Interviewer: The target is a DUF2383 domain-containing protein from Marinomonas.

Its sequence: MLRFYRRGKLAIDVRILQDMVSICYDGMMANFDFCRKATNTLDKQVFRRLGDVFQLYCETIWDMIEKHKSPNTTHHQAASALSGSVGDAYWQSQQMPLAQQPQRLIQVNQYVARQLEKLLQQVNTKSLMKALTKPLSQLKVQLDNAQRQRLAAQRENLTTVVS

The starting minibinder: MPFIFRISPDTSLSTYLEFFKLMNALDQVMDKVLERPDGKATEEEKKEIKELVKKIKKVIKKMDPKSRKEMKKFLEDMLKEFEEEIKKK

Predicted starting complex, target first:
């Protein structure tokens, strides 16, 4: 009785983590993609850091999945229900003119952070919640820092006459 | 240039994560070289580029045939873009 109850809740938690991995992976790729395309040093640095942040969280979640016994092959194929929405948002940002991409990308990154928080709140296993809460807070801080850094640079550019 | 790589069921996620970590490190060294007016890599930078390319090729070999072809092309394109940017100096 208790064994089946625990197993059911852990299987649900693993599926939640798979969604989280999938959207972190998309975030990592999208931010690295813009880092490569960016024409200025600040944007390259900012979006490389954001890609690194998503990558680190993705790795952290993946380690938790492996430690908590994934039911194998279905977990290698990340679920795409929520990731369909996130993937579409990132893909659409990549279709915009290059000058508009960084602002849209930051908006999508913030949307993803909110989805990660919502997903984490659904996790039942205390050890998974404990392992993933602080790293998520660190990711959110890094997203906020990146936005502030870009806004500060935009204000400096607006107050100077530059060609 | 293509940019969203789908995860193959025949290649582990950790392999893709390692690949992108190394590609990003390579891009960073290349950007550092290109920031110089003369575009000349230091001996340390030349060594780092060679080591990163070697490590990236090793990671690519762990991938399924389809991913291997795509990631190999991605690396080749990055190296070509770097060479073209150096020539503009």
């Amino acid at each position: 009785m208790l064994r089946f109850y625990r197993r059911g809740k852990l299987a649900i938690d693993v599926r939640i983590l798979q969604d989280m991995v999938s959207i972190c992976y998309d975030g990592m790729m999208a931010n690295f993609d813009f880092c490569r395309k960016a024409t200025n040093t600040l944007d390259k640095q900012v979006f490389r850091r954001l890609g690194d942040v998503f990558q680190l969280y993705c790795e952290t979640i993946w380690d938790m999945i492996e430690k908590h016994k994934s039911p194998n092959t279905t977990h290698h194929q990340a679920a795409s229900a929520l990731s369909g929405s996130v993937g579409d948002a990132y893909w659409q940002s990549q279709q915009m003119p290059l000058a508009q991409q960084p602002q849209r990308l930051i908006q999508v990154n913030q949307y993803v952070a909110r989805q990660l928080e919502k997903l984490l709140q659904q996790v039942n296993t205390k050890s998974l919640m404990k392992a993933l809460t602080k790293p998520l807070s660190q990711l959110k801080v890094q997203l906020d820092n990146a936005q502030r850094q870009r806004l500060a640079a935009q204000r400096e550019n607006l107050t100077t006459v530059v060609s | 240039m293509p940019f969203i790589f789908r995860i193959s069921p025949d290649t582990s996620l950790s392999t893709y994560l390692e690949f992108f970590k190394l590609m990003n490190a390579l891009d960073q060294v290349m950007d550092k070289v290109l920031e110089r007016p003369d575009g000349k890599a230091t001996e340390e930078e030349k060594k780092e580029i060679k080591e990163l390319v070697k490590k990236i090729k090793k990671v690519i070999k762990k991938m399924d045939p389809k991913s291997r072809k795509e990631m190999k092309k991605f690396l080749e394109d990055m190296l070509k873009e770097f060479e073209e940017e150096i020539k503009k100096k």

Every structure and binding effect here comes from a computer model's assessment of the interface, and none is measured.

What happens on changing the binder's Ile4 to Ser?

Designer: The mutant is a poorer predicted binder than the start, which remains the running best. Ile4 sits in a loop and only grazes the target's Met29, yet with serine the model cannot place the binder reliably. So light a contact does little to explain the loss.

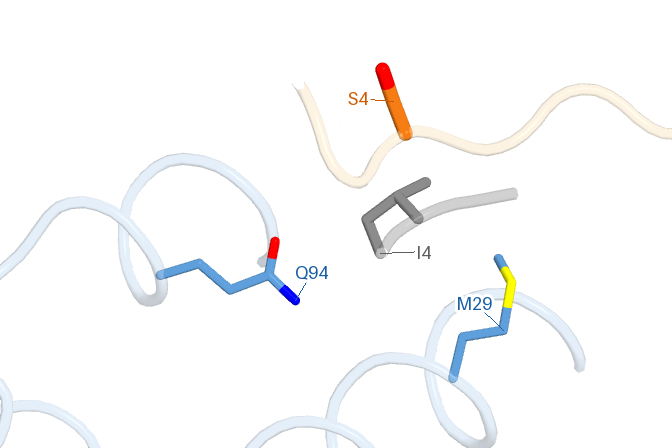
Binder Ile4 to Ser, overlaid on the earlier pose, with the old side chain gray, the new one orange and target Met29 and Gln94 blue. The close-ups each come from a single predicted structure, whose polar contacts are dashed; the discussion ignores those that don't recur across predictions.

Interviewer: What about Gln28 to Tyr, in the binder's first helix?

Designer: It outperforms the start in silico and becomes the running best. Both side chains lie against the target's Arg48. The aromatic ring may offer a broader surface to arginine's flat, charged end.

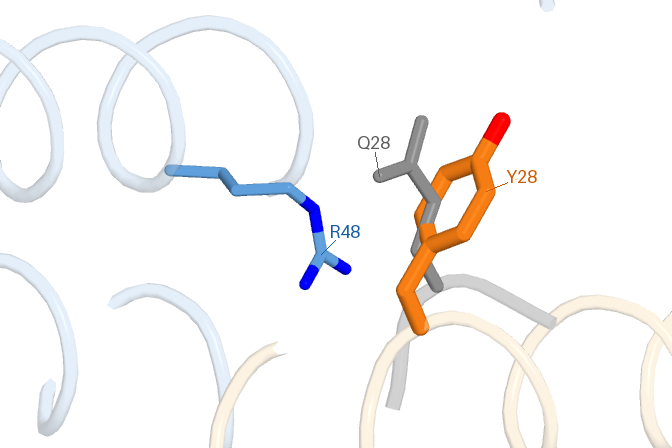
Binder Gln28 to Tyr beside target Arg48.

Interviewer: And Lys21 to Tyr, in the same helix?

Designer: That mutant is far less likely to bind, by the model, so lysine stays. Lys21 only brushes the target's Gln55, but tyrosine leaves no dependable binding arrangement. The lost positive charge or the bulky ring could be responsible.

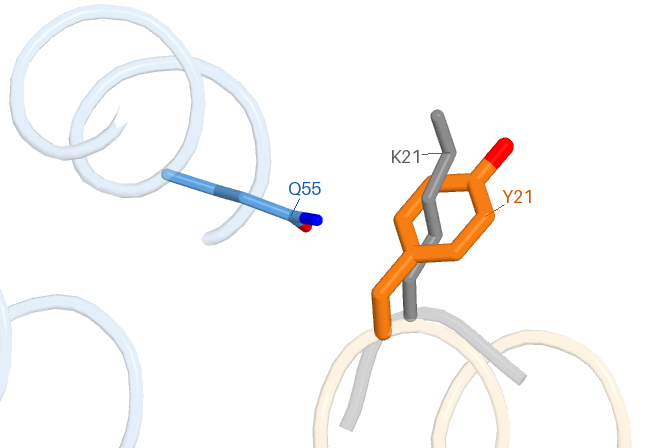
Binder Lys21 to Tyr near target Gln55.

Interviewer: How does the binder fare with Phe5 to Val and Phe20 to Leu together?

Designer: It is expected to be a much weaker binder, and neither replacement is kept. In the running best, loop residue Phe5 touches the target's Met29 and makes a backbone hydrogen bond to its Tyr25. Phe20, on the first helix, rests against target Tyr25, Met28 and Met29. With both rings replaced, no convincing complex emerges, and the two effects cannot be separated.

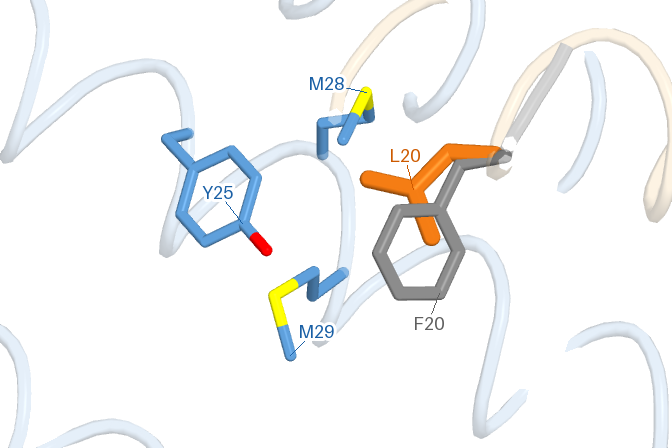
Binder Phe20 to Leu, overlaid on the earlier pose, with target Tyr25, Met28 and Met29.

Interviewer: What does Lys21 to Arg do to the binder?

Designer: It makes a better predicted binder, now the running best. Where lysine hardly reaches the target's Gln55, arginine forms a salt bridge with target Glu59. Its longer reach and spread-out positive charge probably suit that carboxylate.

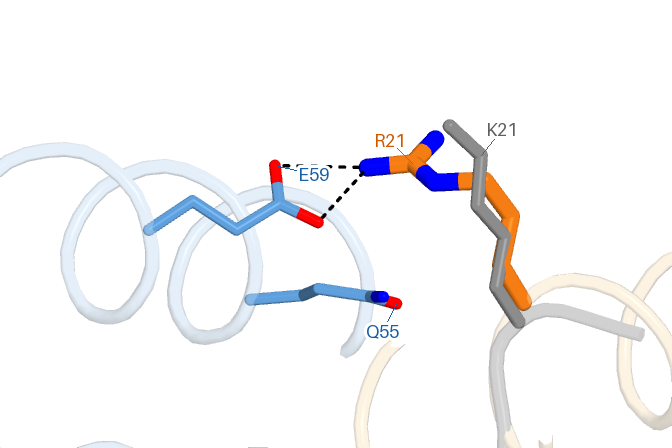
Binder Lys21 to Arg with target Gln55 and Glu59.

Interviewer: And Phe3 to Met, in the binder's opening loop?

Designer: The mutant is about as likely to bind, by the model, and the running best keeps Phe3. Phenylalanine lies against the target's Met29 and Ala30, while methionine meets its Gln94 instead. One contact may roughly make up for the other.

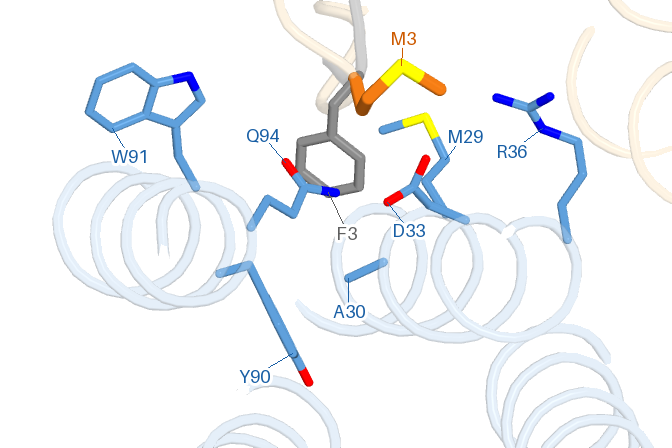
Binder Phe3 to Met among target residues including Met29, Ala30 and Gln94.

Interviewer: What about pairing the binder's Phe20 to Thr with Tyr28 to Glu?

Designer: The pair underperforms badly in silico and is dropped. The model finds no reliable fit once the rings facing the target's Tyr25, Met28 and Met29 patch and its Arg48 are gone. Polar threonine may suit that greasy patch poorly, but either replacement could be the cause.

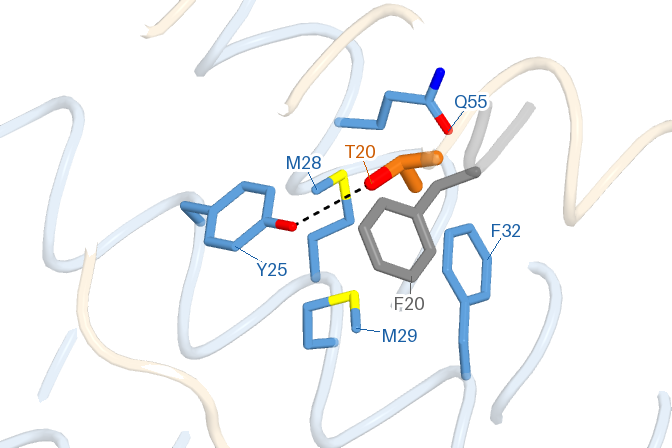
Binder Phe20 to Thr with target Tyr25, Met28, Met29, Phe32 and Gln55.

Interviewer: And pairing the binder's Phe5 to Glu with Phe20 to Val?

Designer: This mutant is expected to be a much stronger binder, and both replacements join the running best. Val20 still touches the target's Met28 and Met29, though no longer its Tyr25, and Glu5 has no lasting partner on the target. The binder shifts, however. Its Pro2 now meets target Gly87, and its Phe3 lies against target Tyr25 and makes a backbone hydrogen bond to target Asp26. The gain may come from this reseated loop, though this mutant alone cannot say which replacement drives it.

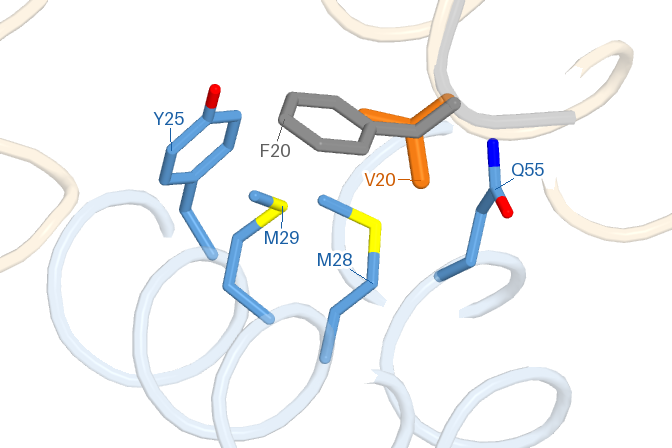
Binder Phe20 to Val with target Tyr25, Met28, Met29 and Gln55.

Interviewer: What comes of Leu17 to Ala with Arg21 to Gln, both in the binder's first helix?

Designer: A far poorer predicted binder, so the running best stands. Leu17 nestles among the target's Tyr25, Met28, Cys58 and Glu59, with a backbone hydrogen bond to its Gln55. Arg21 leans on that glutamine and pairs with target Glu59. The mutant gives up both nonpolar bulk and charge, and either loss might explain why the model cannot dock it with confidence.

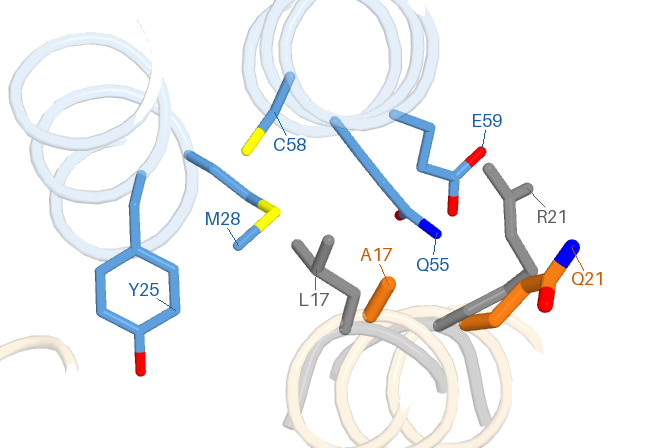
Binder Leu17 to Ala and Arg21 to Gln with target Tyr25, Met28, Gln55, Cys58 and Glu59.

Interviewer: How about Tyr16 to His with Arg21 to Tyr, along that helix?

Designer: By the model, binding is much less likely, and neither is carried forward. The binder's Tyr16 only skims target Tyr25, whereas Arg21 holds the salt bridge to target Glu59. The mutant has no trustworthy placement. Given the earlier result for tyrosine at position 21, that replacement is the likelier cause, though histidine may contribute.

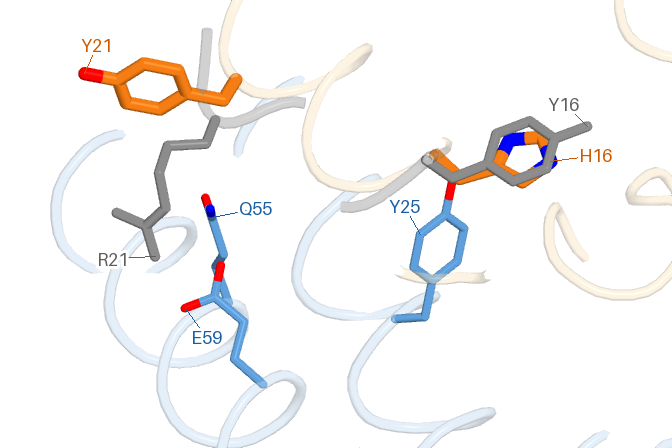
Binder Tyr16 to His and Arg21 to Tyr with target Tyr25, Gln55 and Glu59.

Interviewer: What about the binder's Ser14 to Val?

Designer: It underperforms by a wide margin in silico, so serine stays. Ser14, early in the first helix, hydrogen bonds to the target's Trp62. Valine has no hydroxyl and adds a branched side chain, which may be why no clear binding mode remains.

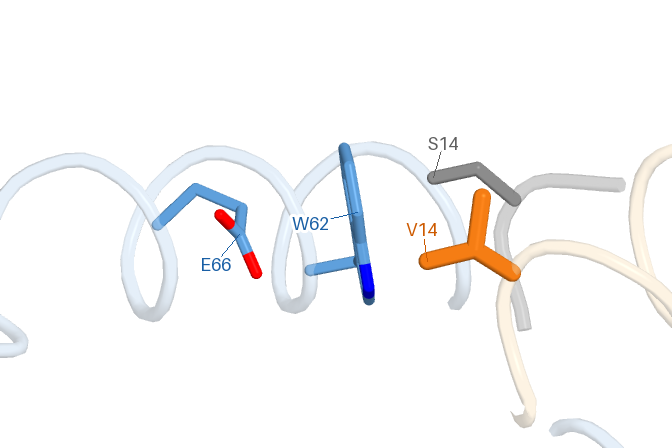
Binder Ser14 to Val near target Trp62 and Glu66.

Interviewer: And the binder's Arg21 to Gln on its own?

Designer: A much weaker binder is expected, and Arg21 is retained. Neutral glutamine cannot form the salt bridge with target Glu59, and the modelled complex becomes uncertain. Since lysine also fares much better than tyrosine, positive charge seems to matter here. This replacement alone could account for the result of its pairing with Leu17 to Ala, leaving the alanine's own cost unknown.

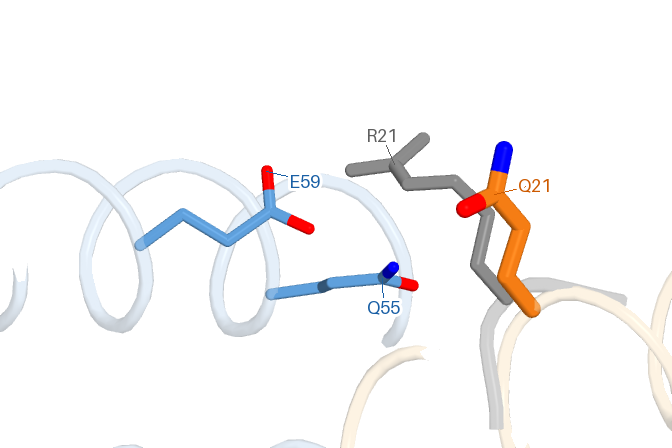
Binder Arg21 to Gln beside target Gln55 and Glu59.

Interviewer: What does Ile7 to Ala do in the binder's loop?

Designer: The mutant is a poorer predicted binder and is set aside. Ile7 rests on the target's Tyr25, while alanine just grazes its His76. The binder's Glu5 picks up a contact with target Ala79, but Val20 loses its contact with target Met29. The larger nonpolar side chain probably helps seat the loop over the tyrosine ring.

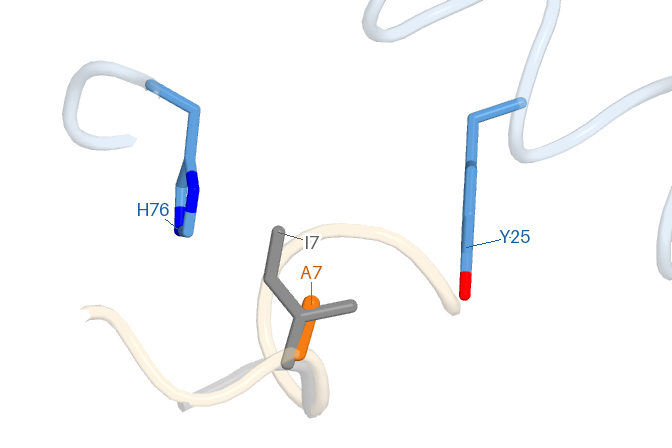
Binder Ile7 to Ala with target Tyr25 and His76.

Interviewer: And next door, Arg6 to Glu?

Designer: That one is far less likely to bind, by the model, so Arg6 stays. Arginine makes only glancing contact with the target's Trp91 and Gln94, and glutamate makes no persistent contact. This does not explain so large a drop, although reversing the charge beside the binder's Glu5 might disturb the loop.

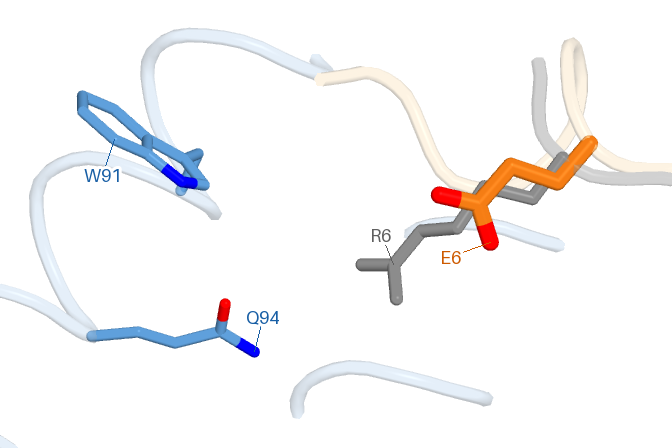
Binder Arg6 to Glu near target Trp91 and Gln94.

Interviewer: What about Val20 to Phe, which restores the binder's original residue?

Designer: It performs about equally in silico, and the running best keeps Val20. Either side chain lies against the target's Met28 and Met29. Because this mutant still has Glu5, it points to Phe5 to Glu as the source of the earlier large gain, perhaps by letting the loop settle differently.

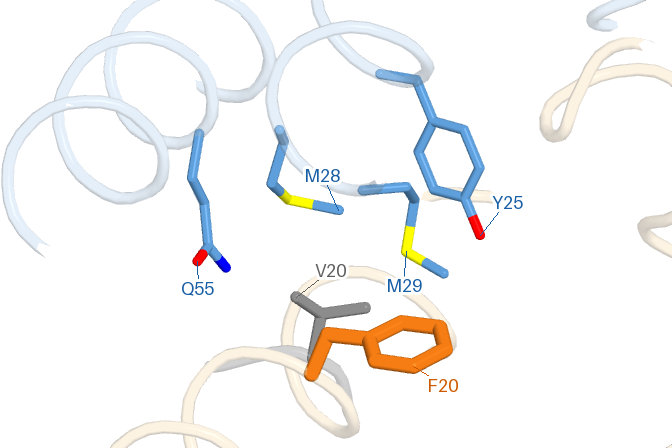
Binder Val20 to Phe with target Tyr25, Met28, Met29 and Gln55.

Interviewer: How does Asp31 to Asn fare, further along the binder's first helix?

Designer: It is expected to give a weaker binder and is not kept. Asp31 forms salt bridges with the target's Lys44 and Arg48, whereas asparagine scarcely reaches the lysine. The binder's Asp27 also loses its bridge to target Arg48, and Arg21 its contact with target Gln55, although Asn24 gains a backbone hydrogen bond to target Arg48. Aspartate and asparagine are close in shape, so the negative charge is probably what counts.

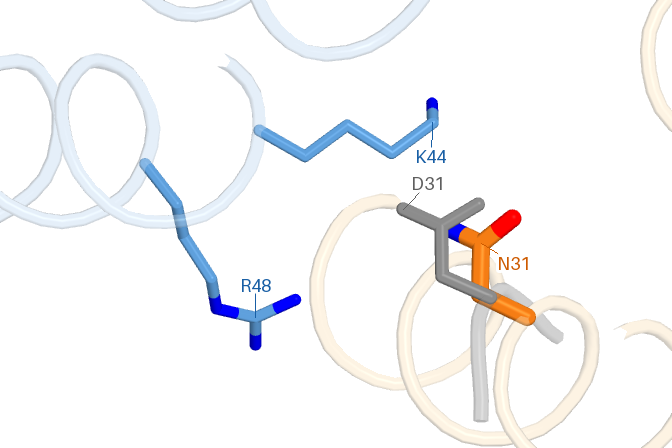
Binder Asp31 to Asn with target Lys44 and Arg48.

Interviewer: And the binder's Leu17 to Met together with Phe74 to Leu?

Designer: The result is a much poorer predicted binder, leaving the running best unchanged. Leu17 fits among target Tyr25, Met28, Cys58 and Glu59, while Phe74, on the third helix, hardly meets target Arg36. The model cannot settle on a placement for the mutant. The fuller contacts make position 17 the likelier cause, but neither replacement is isolated.

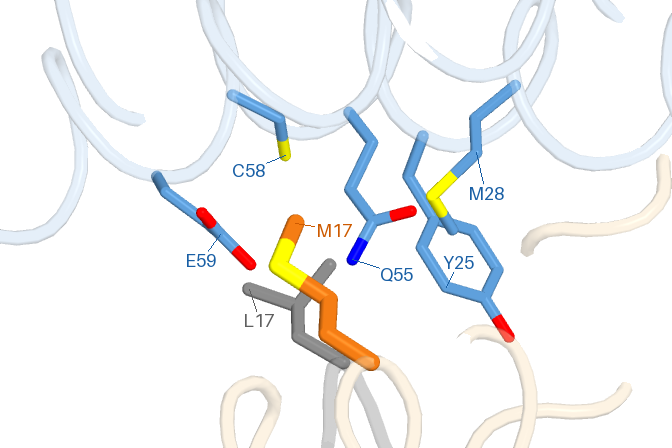
Binder Leu17 to Met with target Tyr25, Met28, Gln55, Cys58 and Glu59.

Interviewer: What about the binder's Asn24 to Val?

Designer: In silico it underperforms severely, and Asn24 stays. This first-helix asparagine lies against the target's Phe32 and Arg48 and hydrogen bonds to its Asp52. Valine's side chain cannot make that bond, a plausible reason why no reliable complex is predicted.

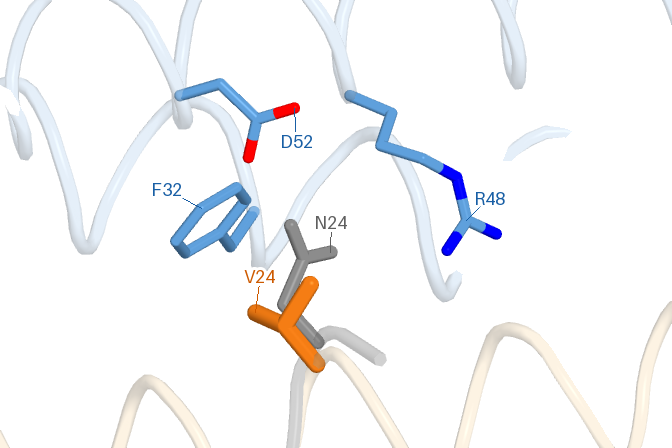
Binder Asn24 to Val with target Phe32, Arg48 and Asp52.

Interviewer: Which design comes out best overall?

Designer: The one carrying Phe5 to Glu, Phe20 to Val, Lys21 to Arg and Gln28 to Tyr. It is a far better predicted binder than the start, and the model is confident of its interface.

Its sequence: MPFIERISPDTSLSTYLEFVRLMNALDYVMDKVLERPDGKATEEEKKEIKELVKKIKKVIKKMDPKSRKEMKKFLEDMLKEFEEEIKKK

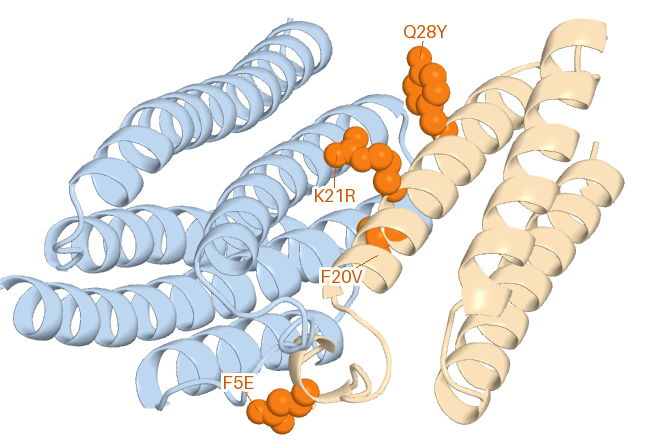
The whole final complex, with the target pale blue, the binder pale orange and side chains that differ from the start as orange spheres.

Interviewer: So what does this target want from a binder?

Designer: The predictions favor a loop and a helix that cover the target's Tyr25, Met28 and Met29 with nonpolar side chains. The binder's Phe3, Ile4, Ile7, Leu13 and Leu17 do this, along with either valine or phenylalanine at position 20. In the loop, Phe3 and Ile4 also make backbone hydrogen bonds to target Asp26, and glutamate is preferred to phenylalanine at position 5 despite having no steady partner.

Along the helix, the predictions favor matched polar groups: Ser14 for target Trp62, Arg21 for target Glu59, and Asn24 for target Asp52. The target's basic Lys44 and Arg48 are met by the binder's acidic Asp31, with Asp27 and the ring of Tyr28 also engaging that arginine.

On the binder, they disfavor shrinking Ile4 or Ile7, putting valine in place of Ser14 or Asn24, removing the charge at position 21 or 31, and reversing it at position 6. Replacing Leu17 also looks risky, though that evidence comes only from paired replacements.